Side-chain changes in a nanobody against an AsnC/Lrp ligand binding domain protein

The target was the transcription regulator AsnC/Lrp ligand binding domain-containing protein from unclassified Theionarchaea.

Target sequence: MHYELIAQCDPTERQHVIQEIEMSGGIIRDILEDQDKLLLFIEYNEYTQKKVHLLETLNNLVAQLGDAFTFPVPTA

Starting nanobody, numbered sequentially along the chain: QVQLQESGGGLVQPGGSLRLSCSASGSISNFDFMGWYRQALGKQRELVANIFNDGRRAYIDSVKGRFTISRDNAKNMVYLQMNSLKPEDTAVYFCNARKFEGGIIDYDDQYWGQGTQVTVSS

Here is the predicted structure of the unmutated complex.
Amino acid sequence: MHYELIAQCDPTERQHVIQEIEMSGGIIRDILEDQDKLLLFIEYNEYTQKKVHLLETLNNLVAQLGDAFTFPVPTA
Amino acid sequence: QVQLQESGGGLVQPGGSLRLSCSASGSISNFDFMGWYRQALGKQRELVANIFNDGRRAYIDSVKGRFTISRDNAKNMVYLQMNSLKPEDTAVYFCNARKFEGGIIDYDDQYWGQGTQVTVSS
Repeated sequence: MHYELIAQCDPTERQHVIQEIEMSGGIIRDILEDQDKLLLFIEYNEYTQKKVHLLETLNNLVAQLGDAFTFPVPTA
Repeated sequence: QVQLQESGGGLVQPGGSLRLSCSASGSISNFDFMGWYRQALGKQRELVANIFNDGRRAYIDSVKGRFTISRDNAKNMVYLQMNSLKPEDTAVYFCNARKFEGGIIDYDDQYWGQGTQVTVSS
């Protein structure tokens, strides 16, 4: 199964956030800009990556960074 | 199920404009994400622009200020207005539609068009 996750971060946290995601086995497929924020499109493949570890990392980033990092991204 | 079909591609000179259209066979109002991807020869497909159901839009840096994505839910259409085109924009452009579930998308549970070629050349 292949999944994609979408997160949002302040540009000032870009390097830290990308580093944590990649260390967890997430693959950054796309980075888009929405005004002041970055949208990060993160792929994982359950055959080659640990889904639970990536989700734990994203949740830890939410707790660490507050308003500077959002997951899941609101759509409405 | 929805079927997507792109149109509006073609050959243009640098600095020119094109408007791509994506026609959906059904309602797009239930898709939280509509996007335009592109794939240049020998490269991986990349997301160029997206529009969420709440109207927020995002773009890759290289097209900001030149491209505008929009959606018309009443007509089941998504558009990409492409201005100030550069040779680097040459690619096949694909329309994409997705539904979110808690910020997670099953890669197999999204919809793609067949693509439309854009060529920017002297």

All structures and effects on binding were computed rather than measured.

Step 1. The first change was D32V+F33L+N53Y. In the binder's CDR1, D32 had rested on target T75 and F33 on target F41, while N53 in CDR2 grazed T75. The variant ranked far worse, leaving the starting design as the incumbent. No reliable binding arrangement emerged, so the cause could not be traced.

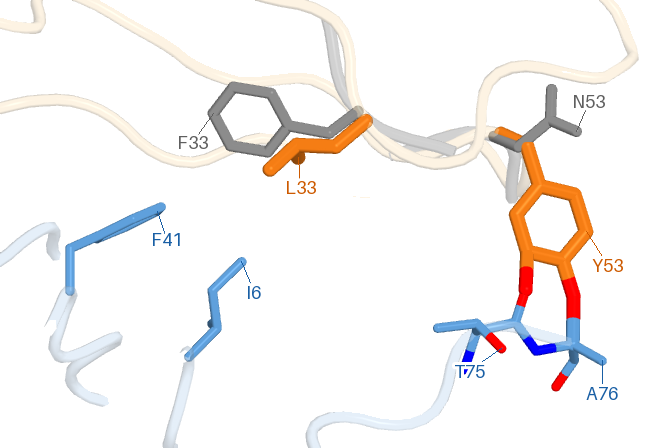
N53Y and F33L near target F41 and T75, with old side chains gray, new ones orange and target residues blue. These views use one predicted model apiece and draw its polar contacts as dashes; a bond that most other predictions lack is treated as absent in the text.

Step 2. N50G+I105F altered a CDR2 residue lying against target L32 and a CDR3 residue touching target I6. The pair was predicted to stabilize the complex and was kept. F105 retained the backbone hydrogen bond to target E4 and packed against that residue. Binder R56 gained a hydrogen bond to target Q8, although binder D54 lost its bond to target T75. Glycine may have let CDR2 settle differently, but neither substitution was tested alone.

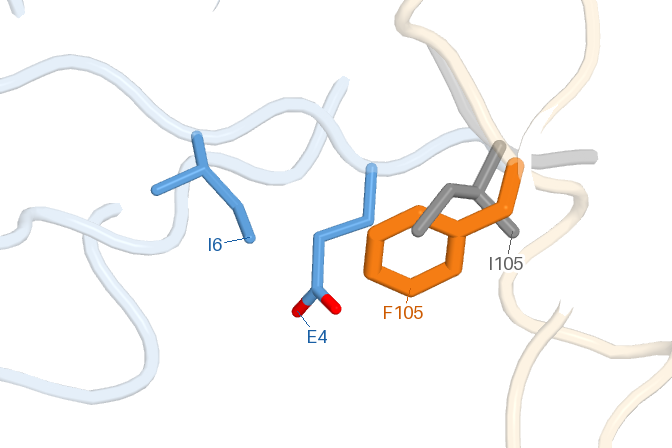
I105F beside target E4 and I6.

Step 3. F33W+Y107F enlarged the ring on target F41 and removed the hydroxyl from Y107, which had contacted target H2, Y3, E4 and E43. Predicted binding diminished sharply, and the incumbent stayed. Without a dependable model of the complex, the two effects could not be separated.

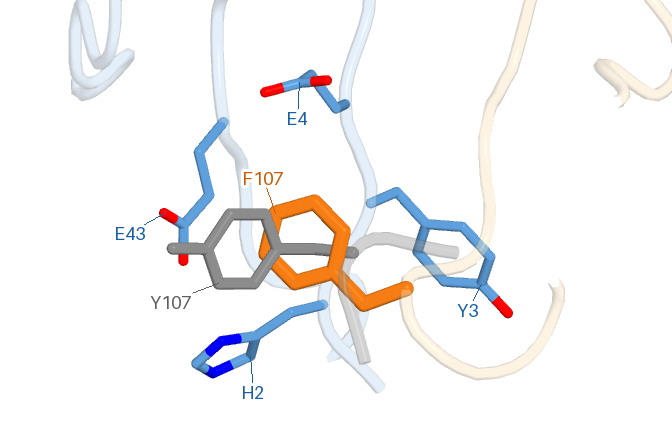
Y107F with target H2, Y3, E4 and E43.

Step 4. Next came A58V+G103V+Y107G. A58 had sat against target L32 and D34, G103 near target L5 and P72, and Y107 along the target's first strand. The variant ranked far worse and was discarded. The nanobody docked differently, with G107 brushing target Y44 and L55, perhaps because losing the large side chain unanchored CDR3.

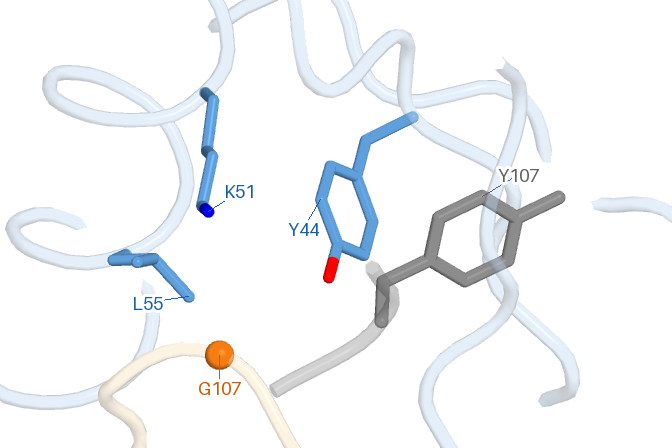
Y107G near target Y44, K51 and L55, with the old binder superimposed on the new pose.

Step 5. R56I+R57T replaced two CDR2 arginines. R56 had formed a salt bridge with target D34, hydrogen-bonded to Q8 and leaned on L39, whereas R57 only skimmed D34. The change was predicted to destabilize the complex and was dropped. Both new residues made only marginal contact, making the loss of R56's polar bonds the likelier cause.

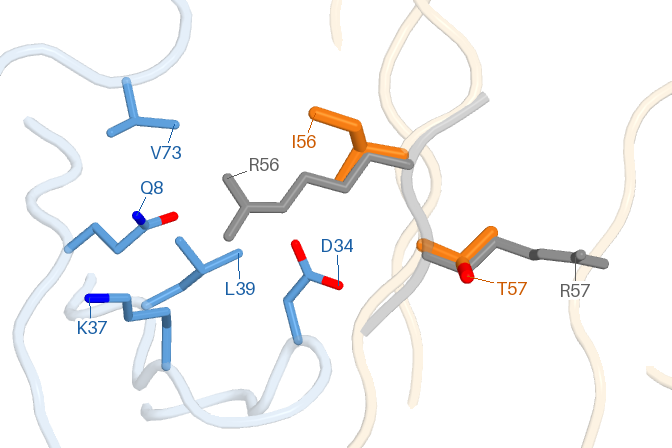
R56I and R57T near target Q8, D34 and L39.

Step 6. R98I+D106Q+Y107N reworked CDR3, where R98 had paired with target E4, D106 had touched target Y3, and Y107 had shared a backbone hydrogen bond with target H2. It ranked far below the incumbent. Q106 still met Y3, but I98 had no lasting contact and N107 scarcely reached the strand, suggesting that the hold around E4 mattered.

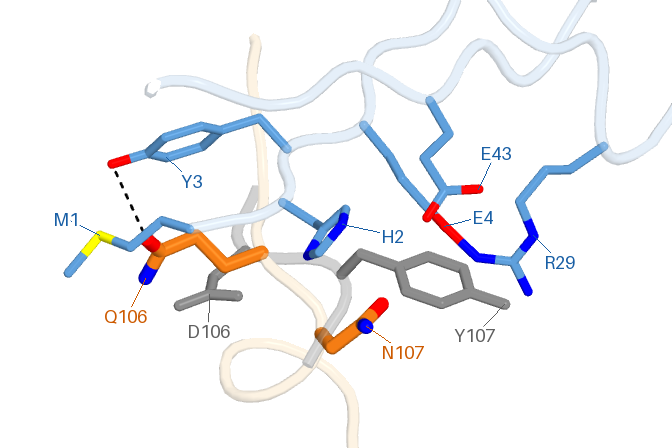
Y107N and D106Q with target H2, Y3, E4 and E43.

Step 7. R57T+Y107R exchanged the arginine at the fringe of target D34 and the tyrosine lying over target E4 and E43. This was predicted to boost binding and became the incumbent. R107 preserved the tyrosine's packing and backbone bond while adding salt bridges to both glutamates. Since T57 remained peripheral, charge pairing probably supplied the gain, despite the nearby positive charge of target R29.

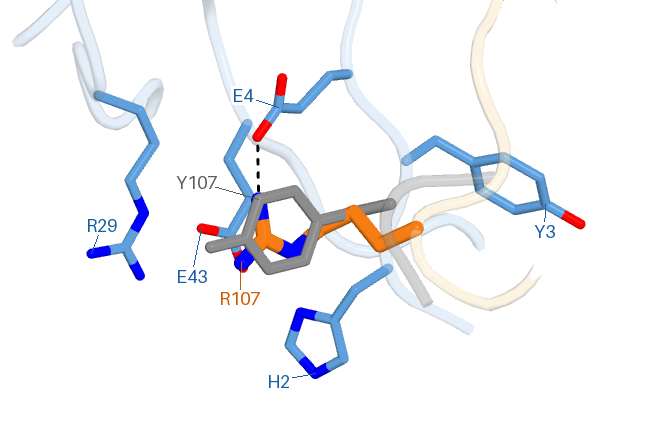
Y107R among target H2, E4, R29 and E43.

Step 8. F52Y+Y59F added one hydroxyl to CDR2 and removed another. F52 had nestled among target I6, L39 and T75, and the Y59 backbone had bonded to target E33. The pair was predicted to destabilize the complex greatly and was set aside. F59 kept its bond, but Y52 lost I6 and binder R56 lost its salt bridge to target D34. The added hydroxyl may have fitted poorly on this largely nonpolar patch.

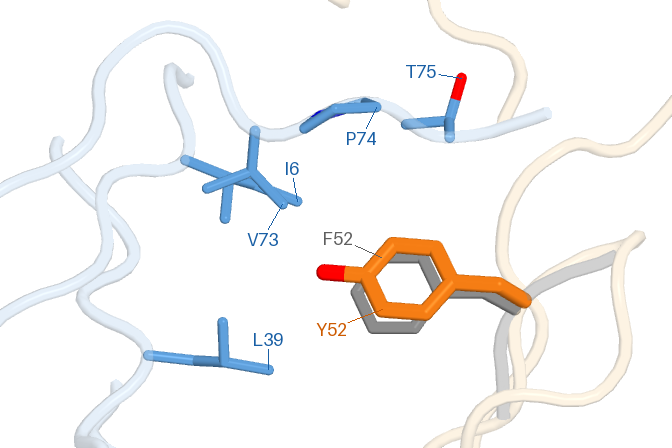
F52Y against target I6, L39 and T75.

Step 9. D32N+D54S+Y59L involved residues that had, respectively, touched target T75, grazed A76 and bonded to the E33 backbone. The ranking was essentially unchanged, so the incumbent remained. N32 added a hydrogen bond to T75, and L59 maintained the backbone bond, which apparently needed no aromatic side chain.

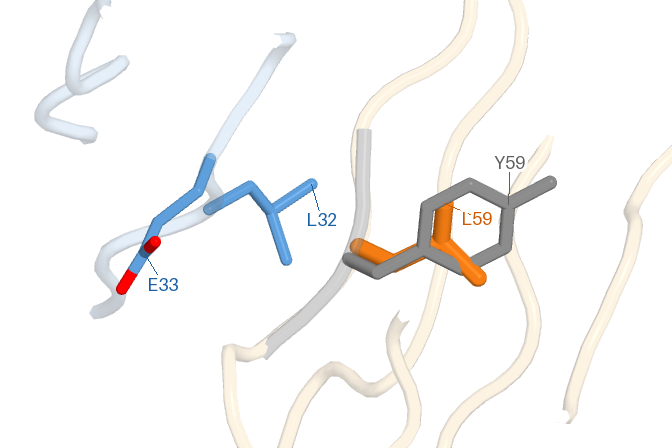
Y59L beside target L32 and E33.

Step 10. Before F100T+G103W+D106F, F100 had covered target I6 and T75, G103 had hovered near target E4 to I6 and P72, and D106 had met target Y3. The variant ranked worse and was not kept. W103 gained packing and a backbone bond with I6, and F106 reached target M1. However, T100 lost steady contact and binder D32 and F52 came off T75, which may have outweighed those additions.

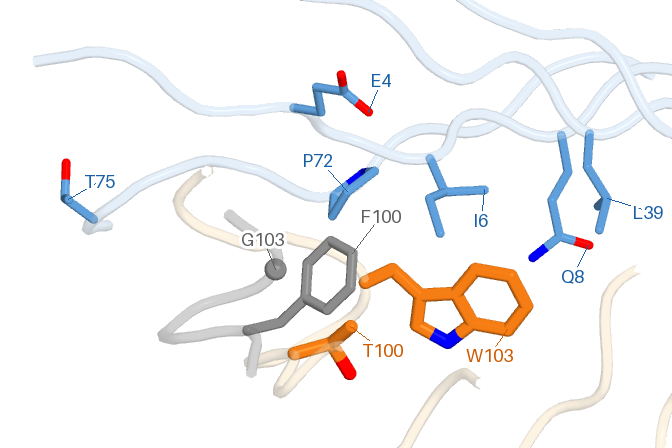
G103W and F100T with target I6, L39, P72 and T75.

Step 11. N30S+D32N+F100Y combined a position without steady target contact and two that had rested on target T75. It was predicted to stabilize the complex and was carried forward. N32 hydrogen-bonded to both the backbone and side chain of T75, while Y100 kept the ring's packing and bonded to target E4. S30 stayed uninvolved. Adding polar bonds without sacrificing packing was the probable benefit.

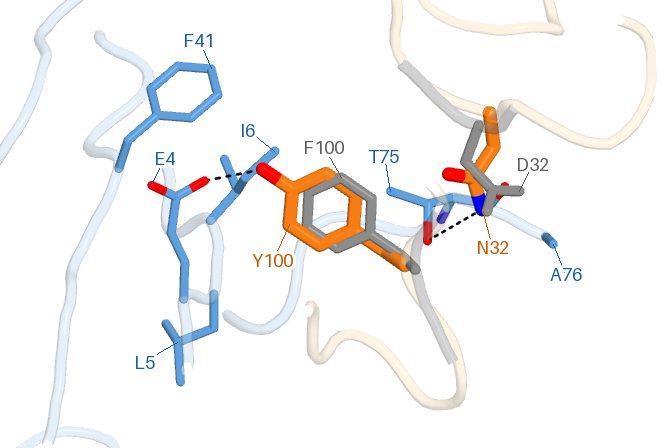
F100Y and D32N near target E4, I6 and T75.

Step 12. R98I+F105Y altered two partners of target E4, which R98 had held through a salt bridge and F105 through packing and a backbone bond. Predicted binding fell steeply, and the incumbent stood. Y105 added a hydrogen bond to E4, but I98 disengaged and binder Y100 lost its own bond there. A neutral hydroxyl seemed a poor substitute for arginine's charge.

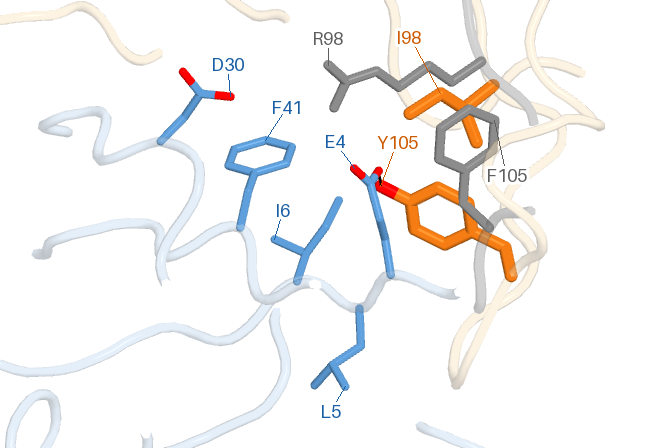
F105Y and R98I around target E4, L5 and F41.

Step 13. R56V+T57Y replaced the arginine spanning target Q8, D34 and L39, and the threonine loosely adjoining target E33 and D34. The result ranked worse and was discarded. V56 hardly reached D34 and Y57 remained peripheral. As in step 5, a branched hydrocarbon apparently could not replace a long, charged side chain.

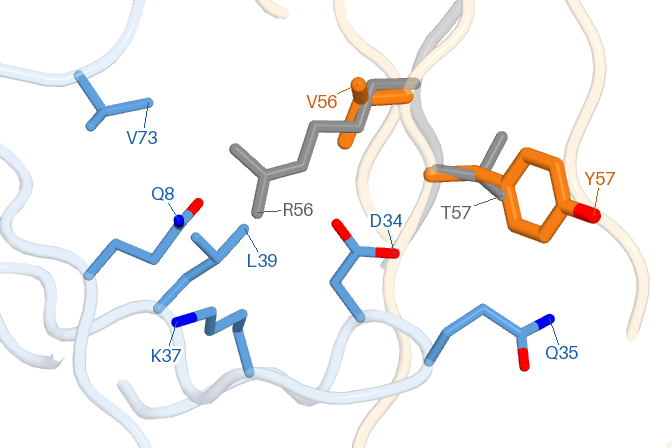
R56V and T57Y near target Q8, D34 and L39.

Step 14. G50L+G103E gave side chains to two glycines, one lightly touching target L32 and the other near target E4 and P72. It was predicted to diminish binding greatly and was dropped. L50 pressed on target L32 and F41, and E103 on P72, but binder F52 lost target I6 and binder R56 its bond to target Q8. Added bulk may have displaced CDR2, and the extra negative charge may also have been unfavorable.

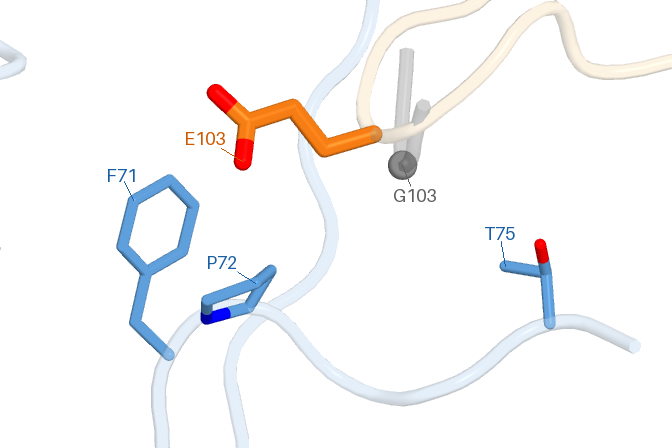
G103E beside target F71, P72 and T75.

Step 15. F105I+D106Y restored isoleucine where the ring had lain on target E4 and enlarged the residue on target Y3. The variant ranked below the incumbent. I105 kept the backbone bond but lost the packing, while Y106 extended to target M1. Together with step 2, this suggested a preference for phenylalanine at 105 without isolating it.

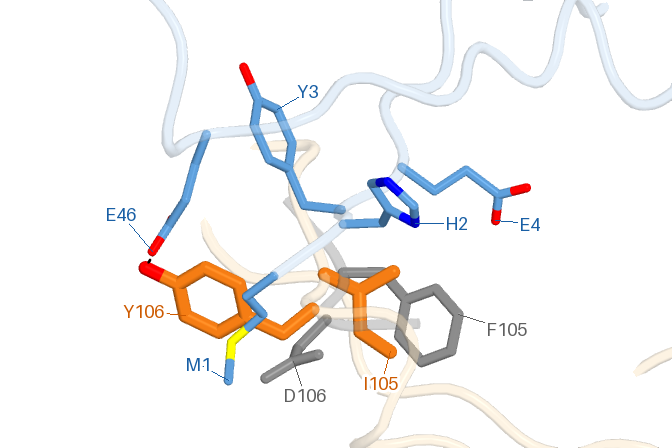
D106Y and F105I with target M1, Y3 and E4.

Step 16. G50N+T57R reinstated two starting residues, where G50 had skimmed target L32 and T57 target E33 and D34. The complex was predicted to be strongly destabilized, and the incumbent was retained. The nanobody could not be placed reliably. Both residues had been accommodated in the starting complex, so the size of the loss was unexplained.

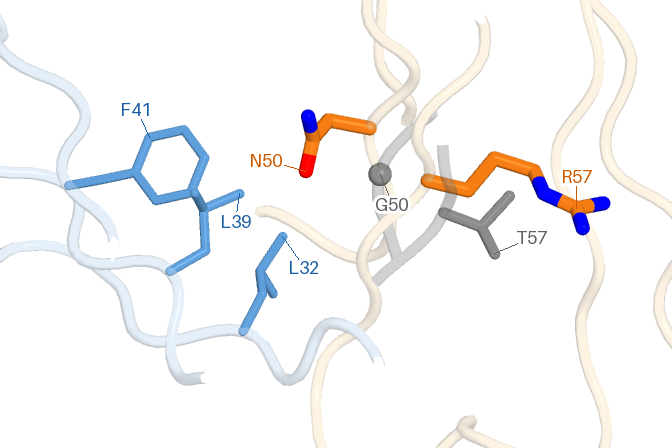
T57R and G50N with target L32, L39 and F41.

Step 17. R98L+R107N replaced both arginines paired with target E4, of which R107 had also bridged to target E43. It ranked far worse and was not adopted. L98 only grazed target I6 and F41, and N107 lost the backbone bond to target H2. With the salt bridges also gone, the result again suggested a need for positive charge here.

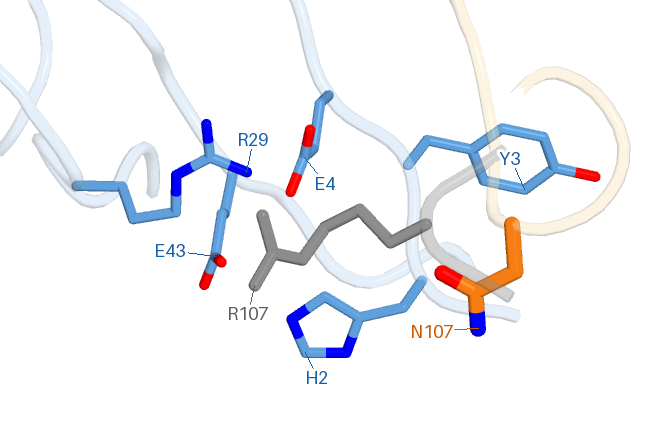
R107N near target H2, E4, R29 and E43.

The best design was the incumbent from step 11, carrying N30S+D32N+N50G+R57T+F100Y+I105F+Y107R. It ranked far better than the start, and its interface was predicted with confidence.

Final sequence: QVQLQESGGGLVQPGGSLRLSCSASGSISSFNFMGWYRQALGKQRELVAGIFNDGRTAYIDSVKGRFTISRDNAKNMVYLQMNSLKPEDTAVYFCNARKYEGGIFDRDDQYWGQGTQVTVSS

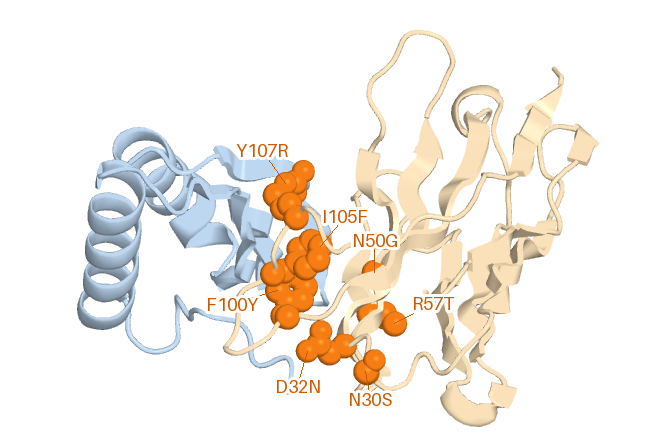
The final complex, with the target pale blue, the binder pale orange and side chains that differ from the start as orange spheres.

The predictions favored a CDR3 lying along the target's first strand, with backbone bonds from binder positions 105 and 107 to target E4 and H2. The preferred side chains were arginine at 98 for target E4, arginine at 107 for both E4 and E43, phenylalanine at 105, and tyrosine at 100 to cover target I6 and T75 while bonding to E4.

Elsewhere in the binder, they favored glycine at 50, phenylalanine at 52 on target I6 and L39, arginine at 56 for target Q8 and D34, and asparagine at 32 for target T75. Binder F33 and framework L47 covered target F41, while framework K64 and the backbone at 59 held target E33.

The changes to avoid were removing the arginines at 56, 98 or 107, enlarging the glycines at 50 or 103, adding a hydroxyl at 52, and giving up the ring at 100. Both variants that replaced F33 also fared badly. Because substitutions were always made in combination, each of these preferences remained an inference.